# Fitting an antibody Fv to a MoaD/ThiS family protein

The target is a MoaD/ThiS family protein from Chloroflexota: MRPKVKFILAGLLSKYAQGRREVEIEGGLTVERALEVLGIPSPMVGIVLVNGVQVTKDYFLQGDEVVKLVPLIGGG

The starting Fv, its heavy chain (HC) and light chain (LC) each numbered sequentially: VH: QVQLVQSGAEVKKPGASVKVSCKASGYTFTLSLMNWVRQAPGQGLEWIGWILPLNGETKYNEKFKGRVTMTRDTSISTAYMELSRLRSDDTAVYYCATLPLEEEYLFMYWGQGTLVTVSS VL: DIQMTQSPSSLSASVGDRVTITCKASQNVDFFLAWFQQKPGKAPKALIYSASNLKSGVPSRFSGSGSGTDFTLTISSLQPEDFATYYCQQLYSKPLTFGQGTKLEIK

Predicted structure:
């Protein structure tokens, strides 16, 4: 059983997570796959920060990371 | 409390350049796009472009490409928009505006506006 | 680019009237639609975010509805301070496009 990954969702993105601003899922997947599991459309996410560091959506999440999802809604 | 404070009004001749500043406070400056929007007298709002202060990435409205440059100084939480080769139809109020990531409710915060007048 | 078309472009109304302003997007913007009020010489002021959510401090006579491509701003009983220009803006994709505005004037 892998440790969980914590996702921090801006208010906009929380609409895709039933209003939750923070969600956790089991590690062992890429950011892109995690977005699918969370039901967040990948195009709505512009920047991914893993423990404060910008990564691509191909980044593999082991578990215990804090992932901030930054939408580019303010500029598309 | 989110606040965007812009530099003062400017009067310019055709062919000159103008650089407007926007100092931000009350949110995480680096993680939210800073947009620039203008409004000519009696007209609607026109999007110019954005900058992401984290890495300096920009996107410009094609209408302004070649004439606009957006920059920032993260050490003083300040964004800049420079418009070159000014013409009389560039006379407008220029606003900075942002959508802070921390906000639960999604609405845009605006600077007070900077009037740029271009006249011969 | 997503085009935002407001209707009407202008209207005259009296204090106490119910006013409806519509905004149509050229493609789906889900609920990523904001409404702004602007008075002459002032920056735009947010009223509604996410299509239907009233910003704190905005009077309850303002309401928003819609999703996808068709959106409505309603003022249930006009007050003197409501005479202004109203804009919709999509926040779905760049460029962040605005409607052309609706000027609301006193009759």
């Amino acid at each position: 059983m892998r440790p969980k990954v914590k996702f921090i969702l801006a208010g906009l993105l929380s609409k895709y997570a039933q209003g939750r601003r923070e969600v956790e899922i089991e590690g062992g997947l890429t950011v892109e796959r995690a977005l699918e599991v969370l039901g967040i459309p990948s195009p709505m996410v512009g920047i991914v920060l893993v423990n404060g560091v910008q990564v691509t959506k191909d980044y593999f999440l082991q578990g215990d990371e804090v992932v901030k999802l930054v939408p580019l809604i303010g500029g598309g | 409390q989110v606040q965007l404070v812009q530099s003062g009004a400017e009067v310019k001749k055709p062919g000159a350049s103008v650089k407007v500043s926007c100092k931000a406070s009350g949110y995480t400056f680096t993680l939210s796009l800073m947009n620039w929007v203008r409004q000519a007298p009696g007209q609607g709002l026109e999007w110019i472009g954005w900058i992401l202060p984290l890495n300096g990435e920009t996107k410009y409205n094609e209408k302004f490409k070649g004439r606009v440059t957006m920059t920032r100084d993260t050490s003083i939480s300040t964004a800049y928009m420079e418009l070159s080769r000014l013409r009389s139809d560039d006379t407008a109020v220029y606003y900075c505006a942002t959508l802070p990531l921390e906000e639960e409710y999604l609405f845009m915060y605006w600077g007070q506006g900077t009037l740029v007048t271009v006249s011969s | 680019d997503i085009q935002m078309t407001q209707s009407p472009s202008s209207l005259s109304a009296s204090v106490g009237d119910r006013v409806t302003i519509t905004c149509k997007a050229s493609q789906n913007v889900d609920f990523f639609l904001a409404w702004f009020q602007q008075k002459p010489g002032k920056a735009p002021k947010a009223l509604i975010y996410s299509a239907s959510n009233l910003k704190s401090g905005v009077p309850s006579r303002f309401s928003g509805s819609g999703s996808g491509t068709d959106f409505t701003l309603t003022i249930s009983s006009l007050q003197p301070e409501d005479f202004a220009t109203y804009y919709c803006q999509q926040l779905y994709s760049k460029p962040l496009t605005f409607g052309q505005g609706t000027k609301l004037e006193i009759k």

All structures and binding outcomes here are computed predictions, not laboratory measurements.

## Around target Q54 and the hydrophobic surfaces

HC N55 only grazes target Q54. Would HC N55H be a gain or a loss for binding?

Neither, by prediction. The histidine hydrogen-bonds to target Q54, perhaps merely replacing a bond to water. The starting design remains the template, the best design so far, on which each variant is built.

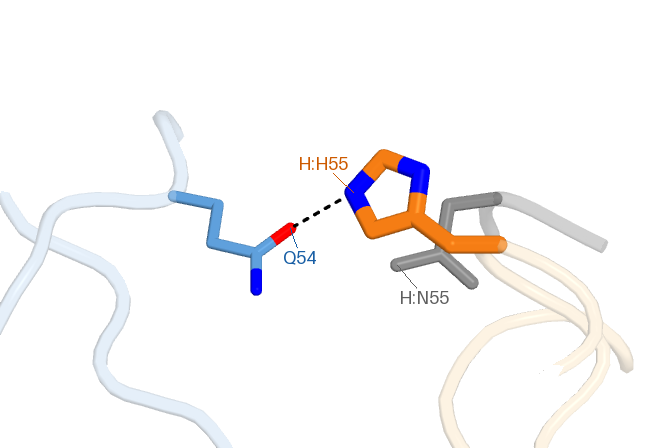
HC N55H beside target Q54, with the old side chain gray, the new one orange and target residues blue. Dashes in these pictures mark polar contacts in a single prediction; some don't hold up in repeat predictions, and the text doesn't count them.

LC F32 rests against target L12, Y16 and M44. What is the net effect of LC F32Y?

Essentially none is predicted, so the template stays. Tyrosine keeps target L12 and M44 but loses Y16. Elsewhere, a salt bridge from HC E102 to target K68 replaces one from HC E104 to target R21, so gains and losses may cancel.

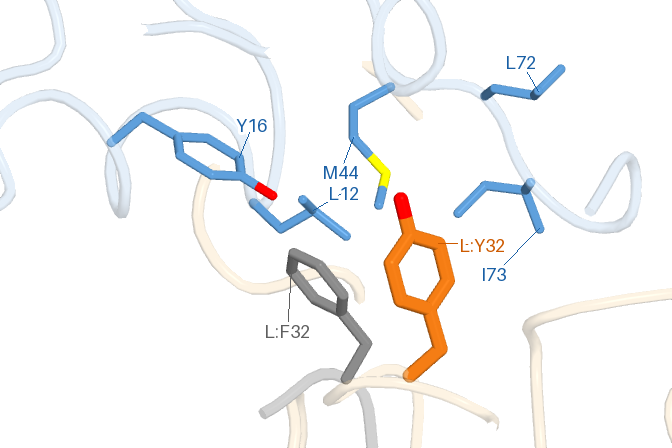
LC F32Y with target L12, Y16 and M44.

HC L31 contacts target L49, and HC L52 contacts target I47. Would HC L31I with HC L52F disrupt binding?

No, predicted binding looks about the same, and the template is unchanged. Both positions stay hydrophobic, but the modelled pose is too uncertain to explain the result.

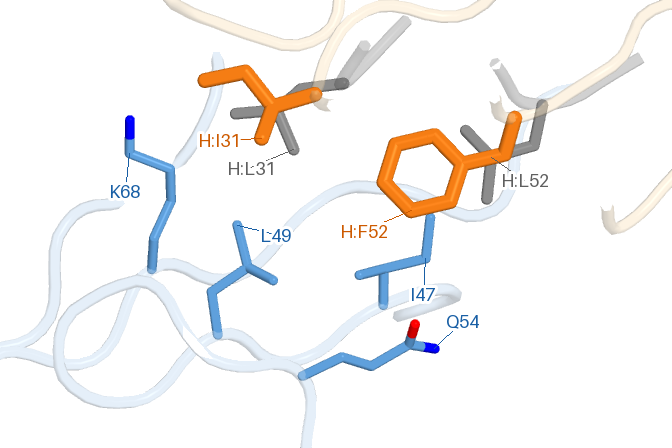
HC L31I and HC L52F near target I47 and L49.

## Along the target's C-terminal tail

HC L99 lies against target I73, and LC Y92 against target M44. Does HC L99P with LC Y92W strengthen, weaken or preserve binding?

It weakens binding, by this estimate, and the new contacts cannot be placed reliably. Proline may distort its loop, or tryptophan may be too bulky; this variant cannot separate the two.

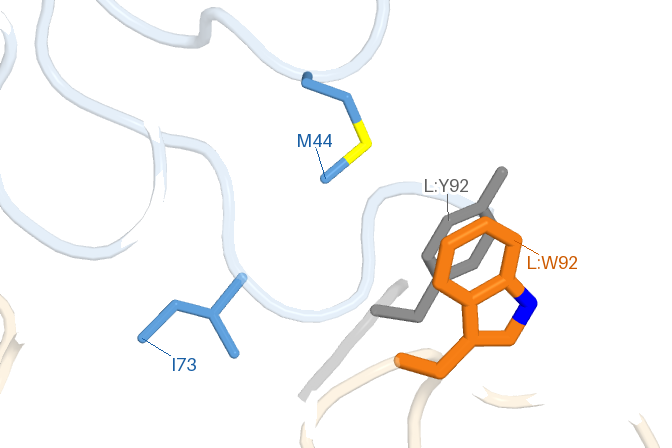
LC Y92W near target M44 and I73.

HC L33 makes no consistent contact with the target. Does HC L33A damage binding?

It does; predicted binding suffers. No dependable pose emerges, so contacts offer no explanation. Possibly alanine is too small to support the neighbouring side chains.

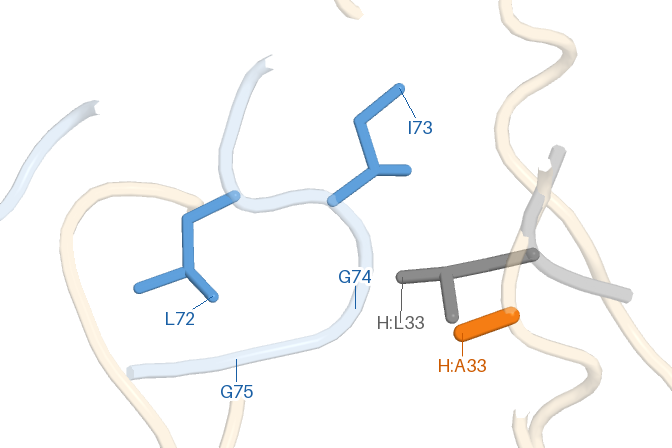
HC L33A near target L72 through G75.

HC L33 still lacks a steady partner, and LC K94 only brushes target G75. Does HC L33Q with LC K94N tend to improve or spoil binding?

It improves predicted binding greatly, and this variant becomes the template. HC Q33 lies against target I73 and hydrogen-bonds to its backbone, while LC N94 does both with target G74. Side-chain amides plausibly suit a glycine-rich tail, whose backbone is unusually accessible, though neither change can be credited alone.

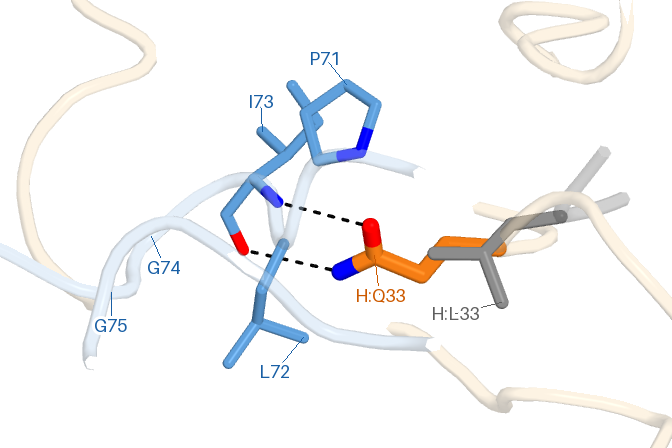
HC L33Q alongside target P71 through G75.

## Around target G11, L12 and Y16

LC F32 touches target L12, Y16 and M44 in this template too. Would LC F32Y be a gain or a loss here?

A predicted gain, and it is carried forward. The ring keeps target L12 and M44, and the tyrosine now hydrogen-bonds to target Y16. Since the same change is neutral in the starting design, the new hold on the tail may be what aligns the hydroxyl with its partner.

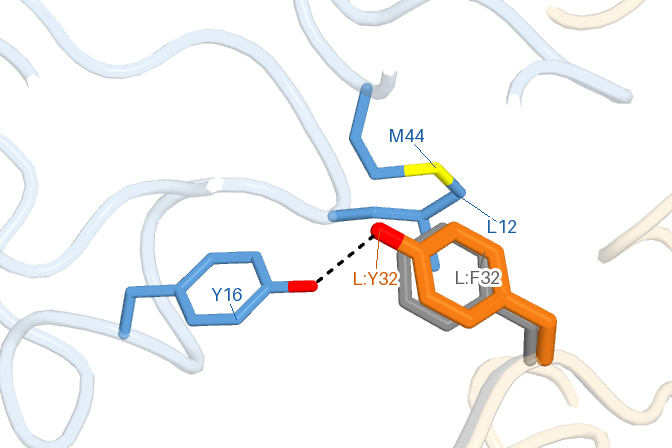
LC F32Y among target L12, Y16 and M44.

LC S50 scarcely reaches target L12 and K15. What is the net effect of LC S50P?

A net gain in predicted binding, so proline joins the template. Its ring settles against target L12, which probably prefers a nonpolar neighbour to a hydroxyl. A stiffer loop may also help. Elsewhere, HC E103 gains packing and a salt bridge with target R21, while LC F31 loses contact with target Y16.

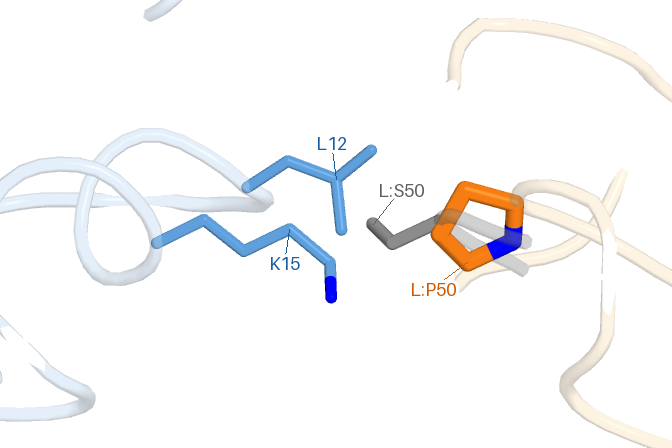
LC S50P beside target L12 and K15.

HC L31 now skims target I47, K68 and V70, while HC L106 sits against target G11 and L12. Would HC L31R with HC L106F disrupt binding?

Yes, predicted binding is severely disrupted. HC R31 meets target L49, and HC F106 keeps target G11 but trades L12 for I73. HC L52 shifts from target I47 to L72 and HC E103 leaves target R21, while new polar contacts with target K68 and G11 evidently fail to compensate. Either a charge on a hydrophobic surface or an oversized ring could be responsible.

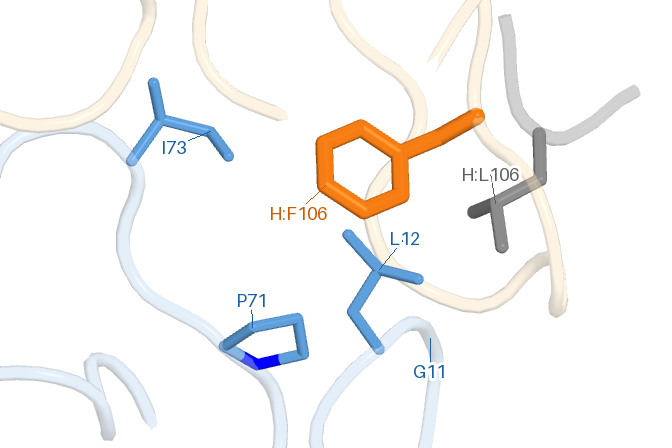
HC L106F with target G11, L12, P71 and I73.

## From target K15 to the terminal glycines

LC Y92 contacts target M44 and G76, and its backbone hydrogen-bonds to that of target G75 and G76. Does LC Y92E strengthen, weaken or preserve binding?

It weakens binding sharply, by this estimate. Glutamate only grazes target G74, and LC Y32 loses its hold on target Y16 and M44, although LC D30 gains a salt bridge to target K15. Glutamate has the same backbone groups as tyrosine, so the ring probably helps position the loop for those hydrogen bonds.

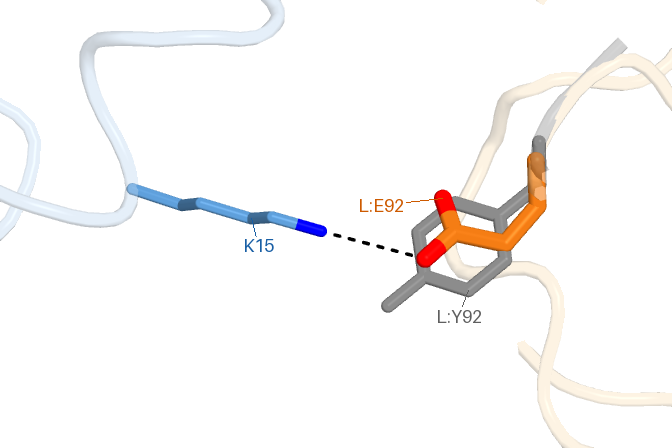
LC Y92E with target K15, the old binder superimposed on the new pose.

HC L99 leans on target I73, and LC F31 on target L12 and K15. Does HC L99I with LC F31D damage binding?

It doesn't; predicted binding improves, and both changes enter the template. HC I99 keeps target I73 and LC D31 forms a salt bridge with target K15, though LC L91 loses a backbone hydrogen bond to target G74. Charge pairing is a plausible reason, but isoleucine's shape may contribute too.

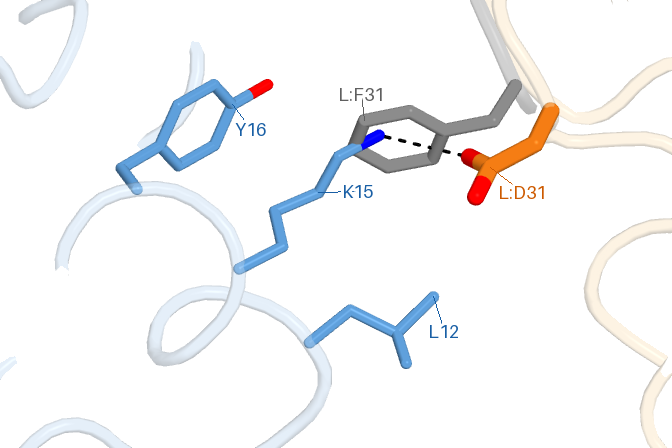
LC F31D near target L12, K15 and Y16.

LC L96 also presses against target I73. Does LC L96Y tend to improve or spoil binding?

It is predicted to spoil it badly. Tyrosine gives up target I73 for a hydrogen bond to the target's G75 backbone. Despite other new tail contacts, LC Y92 and LC S93 both lose target G76. The larger side chain probably displaces the tail.

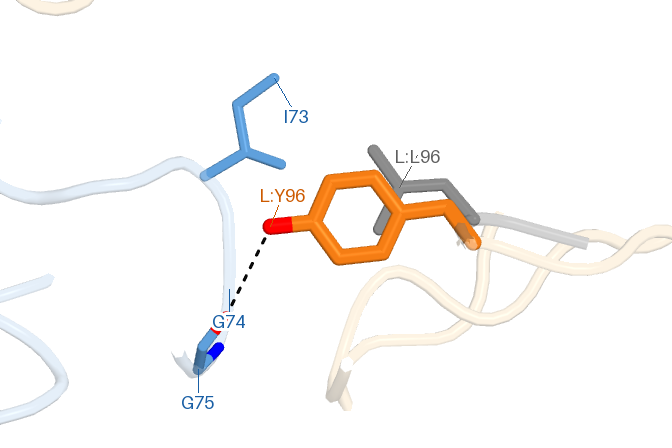
LC L96Y beside target I73, G74 and G75.

LC L91 and LC L96 share contact with target I73. Would LC L91P with LC L96I be a gain or a loss?

A large predicted loss, with no trustworthy pose to explain it. Proline could bend the loop, or isoleucine's branching could fit poorly.

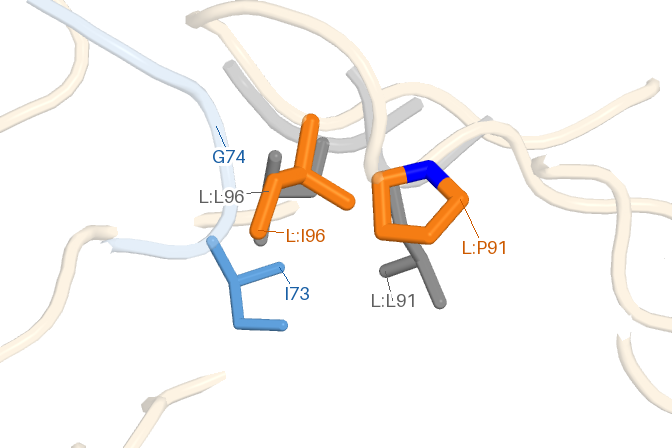
LC L91P and LC L96I near target I73 and G74.

## The target's strands and charged rim

HC L31 now covers target I47, L49 and V70, and HC L101 covers target A10, V70 and P71. What is the net effect of HC L31F with HC L101V?

No net effect is predicted, and the template keeps both leucines. HC F31 loses target I47, while HC V101 loses target A10 but gains a backbone hydrogen bond with target G11. The remaining hydrophobic packing seems sufficient.

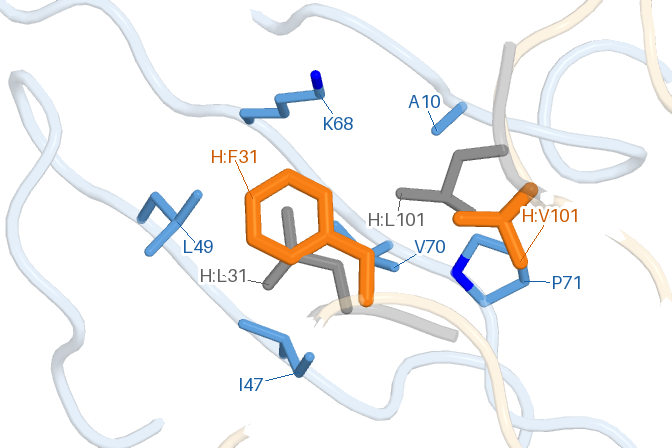
HC L31F and HC L101V with target A10, I47, L49, V70 and P71.

HC E103 lies along target R21 in a salt bridge, and LC S93 hydrogen-bonds to the backbone of target G76. Would HC E103Q with LC S93D disrupt binding?

Yes, heavily, according to the prediction. HC Q103 merely brushes target G11, and HC E104 meets target R21 without restoring the bridge. LC D93 touches target G76 without the hydrogen bond and may repel the terminal carboxylate. Either change could account for the drop.

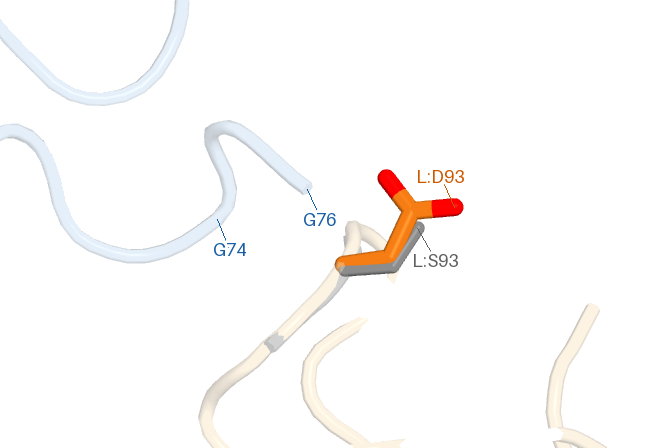
LC S93D near target G74 and G76.

LC D30 has only a glancing contact with target K15. Does LC D30G strengthen, weaken or preserve binding?

It weakens binding, by this estimate. Glycine makes no lasting contact, and LC L91 regains its backbone bond to target G74, so contacts hardly explain the loss. Aspartate may attract target K15 from a distance, or glycine may loosen the loop.

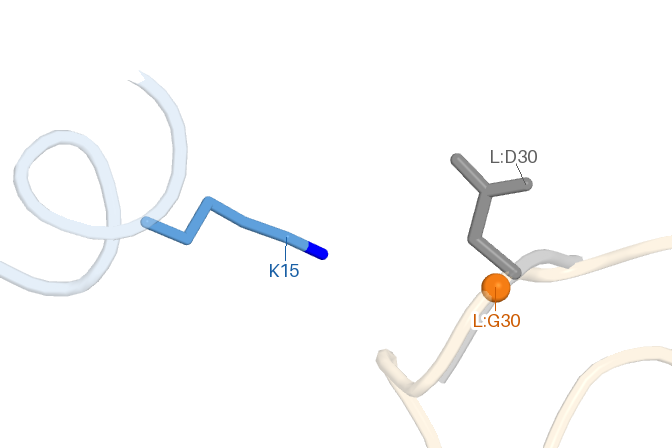
LC D30G near target K15.

## The whole interface

The best design carries HC L33Q and L99I with LC F31D, F32Y, S50P and K94N. Its interface is confidently modelled, and it is predicted to bind far better than the starting Fv.

Its sequence: VH: QVQLVQSGAEVKKPGASVKVSCKASGYTFTLSQMNWVRQAPGQGLEWIGWILPLNGETKYNEKFKGRVTMTRDTSISTAYMELSRLRSDDTAVYYCATIPLEEEYLFMYWGQGTLVTVSS VL: DIQMTQSPSSLSASVGDRVTITCKASQNVDDYLAWFQQKPGKAPKALIYPASNLKSGVPSRFSGSGSGTDFTLTISSLQPEDFATYYCQQLYSNPLTFGQGTKLEIK

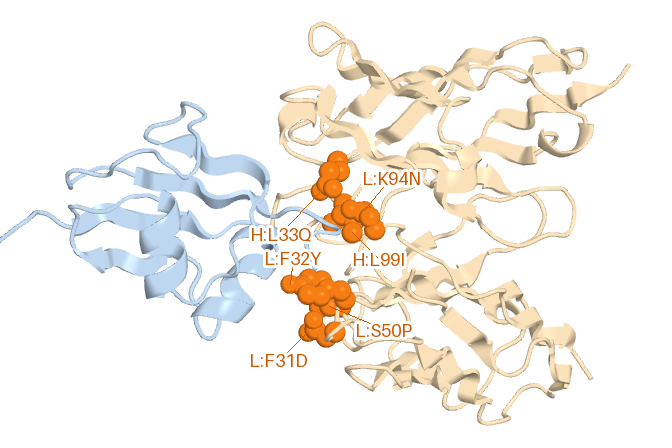
The final complex, with the target pale blue, the binder pale orange and side chains that differ from the start as orange spheres.

The predictions favor a binder that holds the target's tail in two ways. Aliphatic side chains at HC 99, LC 91 and LC 96 surround target I73, while neutral polar ones at HC 33, LC 93 and LC 94 hydrogen-bond to the tail's backbone, supported by tyrosine at LC 92.

Beyond the tail, they favor hydrophobic residues at HC 31, 52 and 101 over the target's strands, with some freedom of shape, and LC P50 and LC Y32 against target L12. Acidic side chains at LC 31 and HC 103 pair with target K15 and R21, and aspartate is preferred to glycine at LC 30.

They disfavor glutamate at LC 92, tyrosine at LC 96 and alanine at HC 33. On the less direct evidence of paired changes, they also caution against proline at HC 99 or LC 91, extra bulk at HC 106 or LC 92, new charges at HC 31 or LC 93, and removing the charge at HC 103.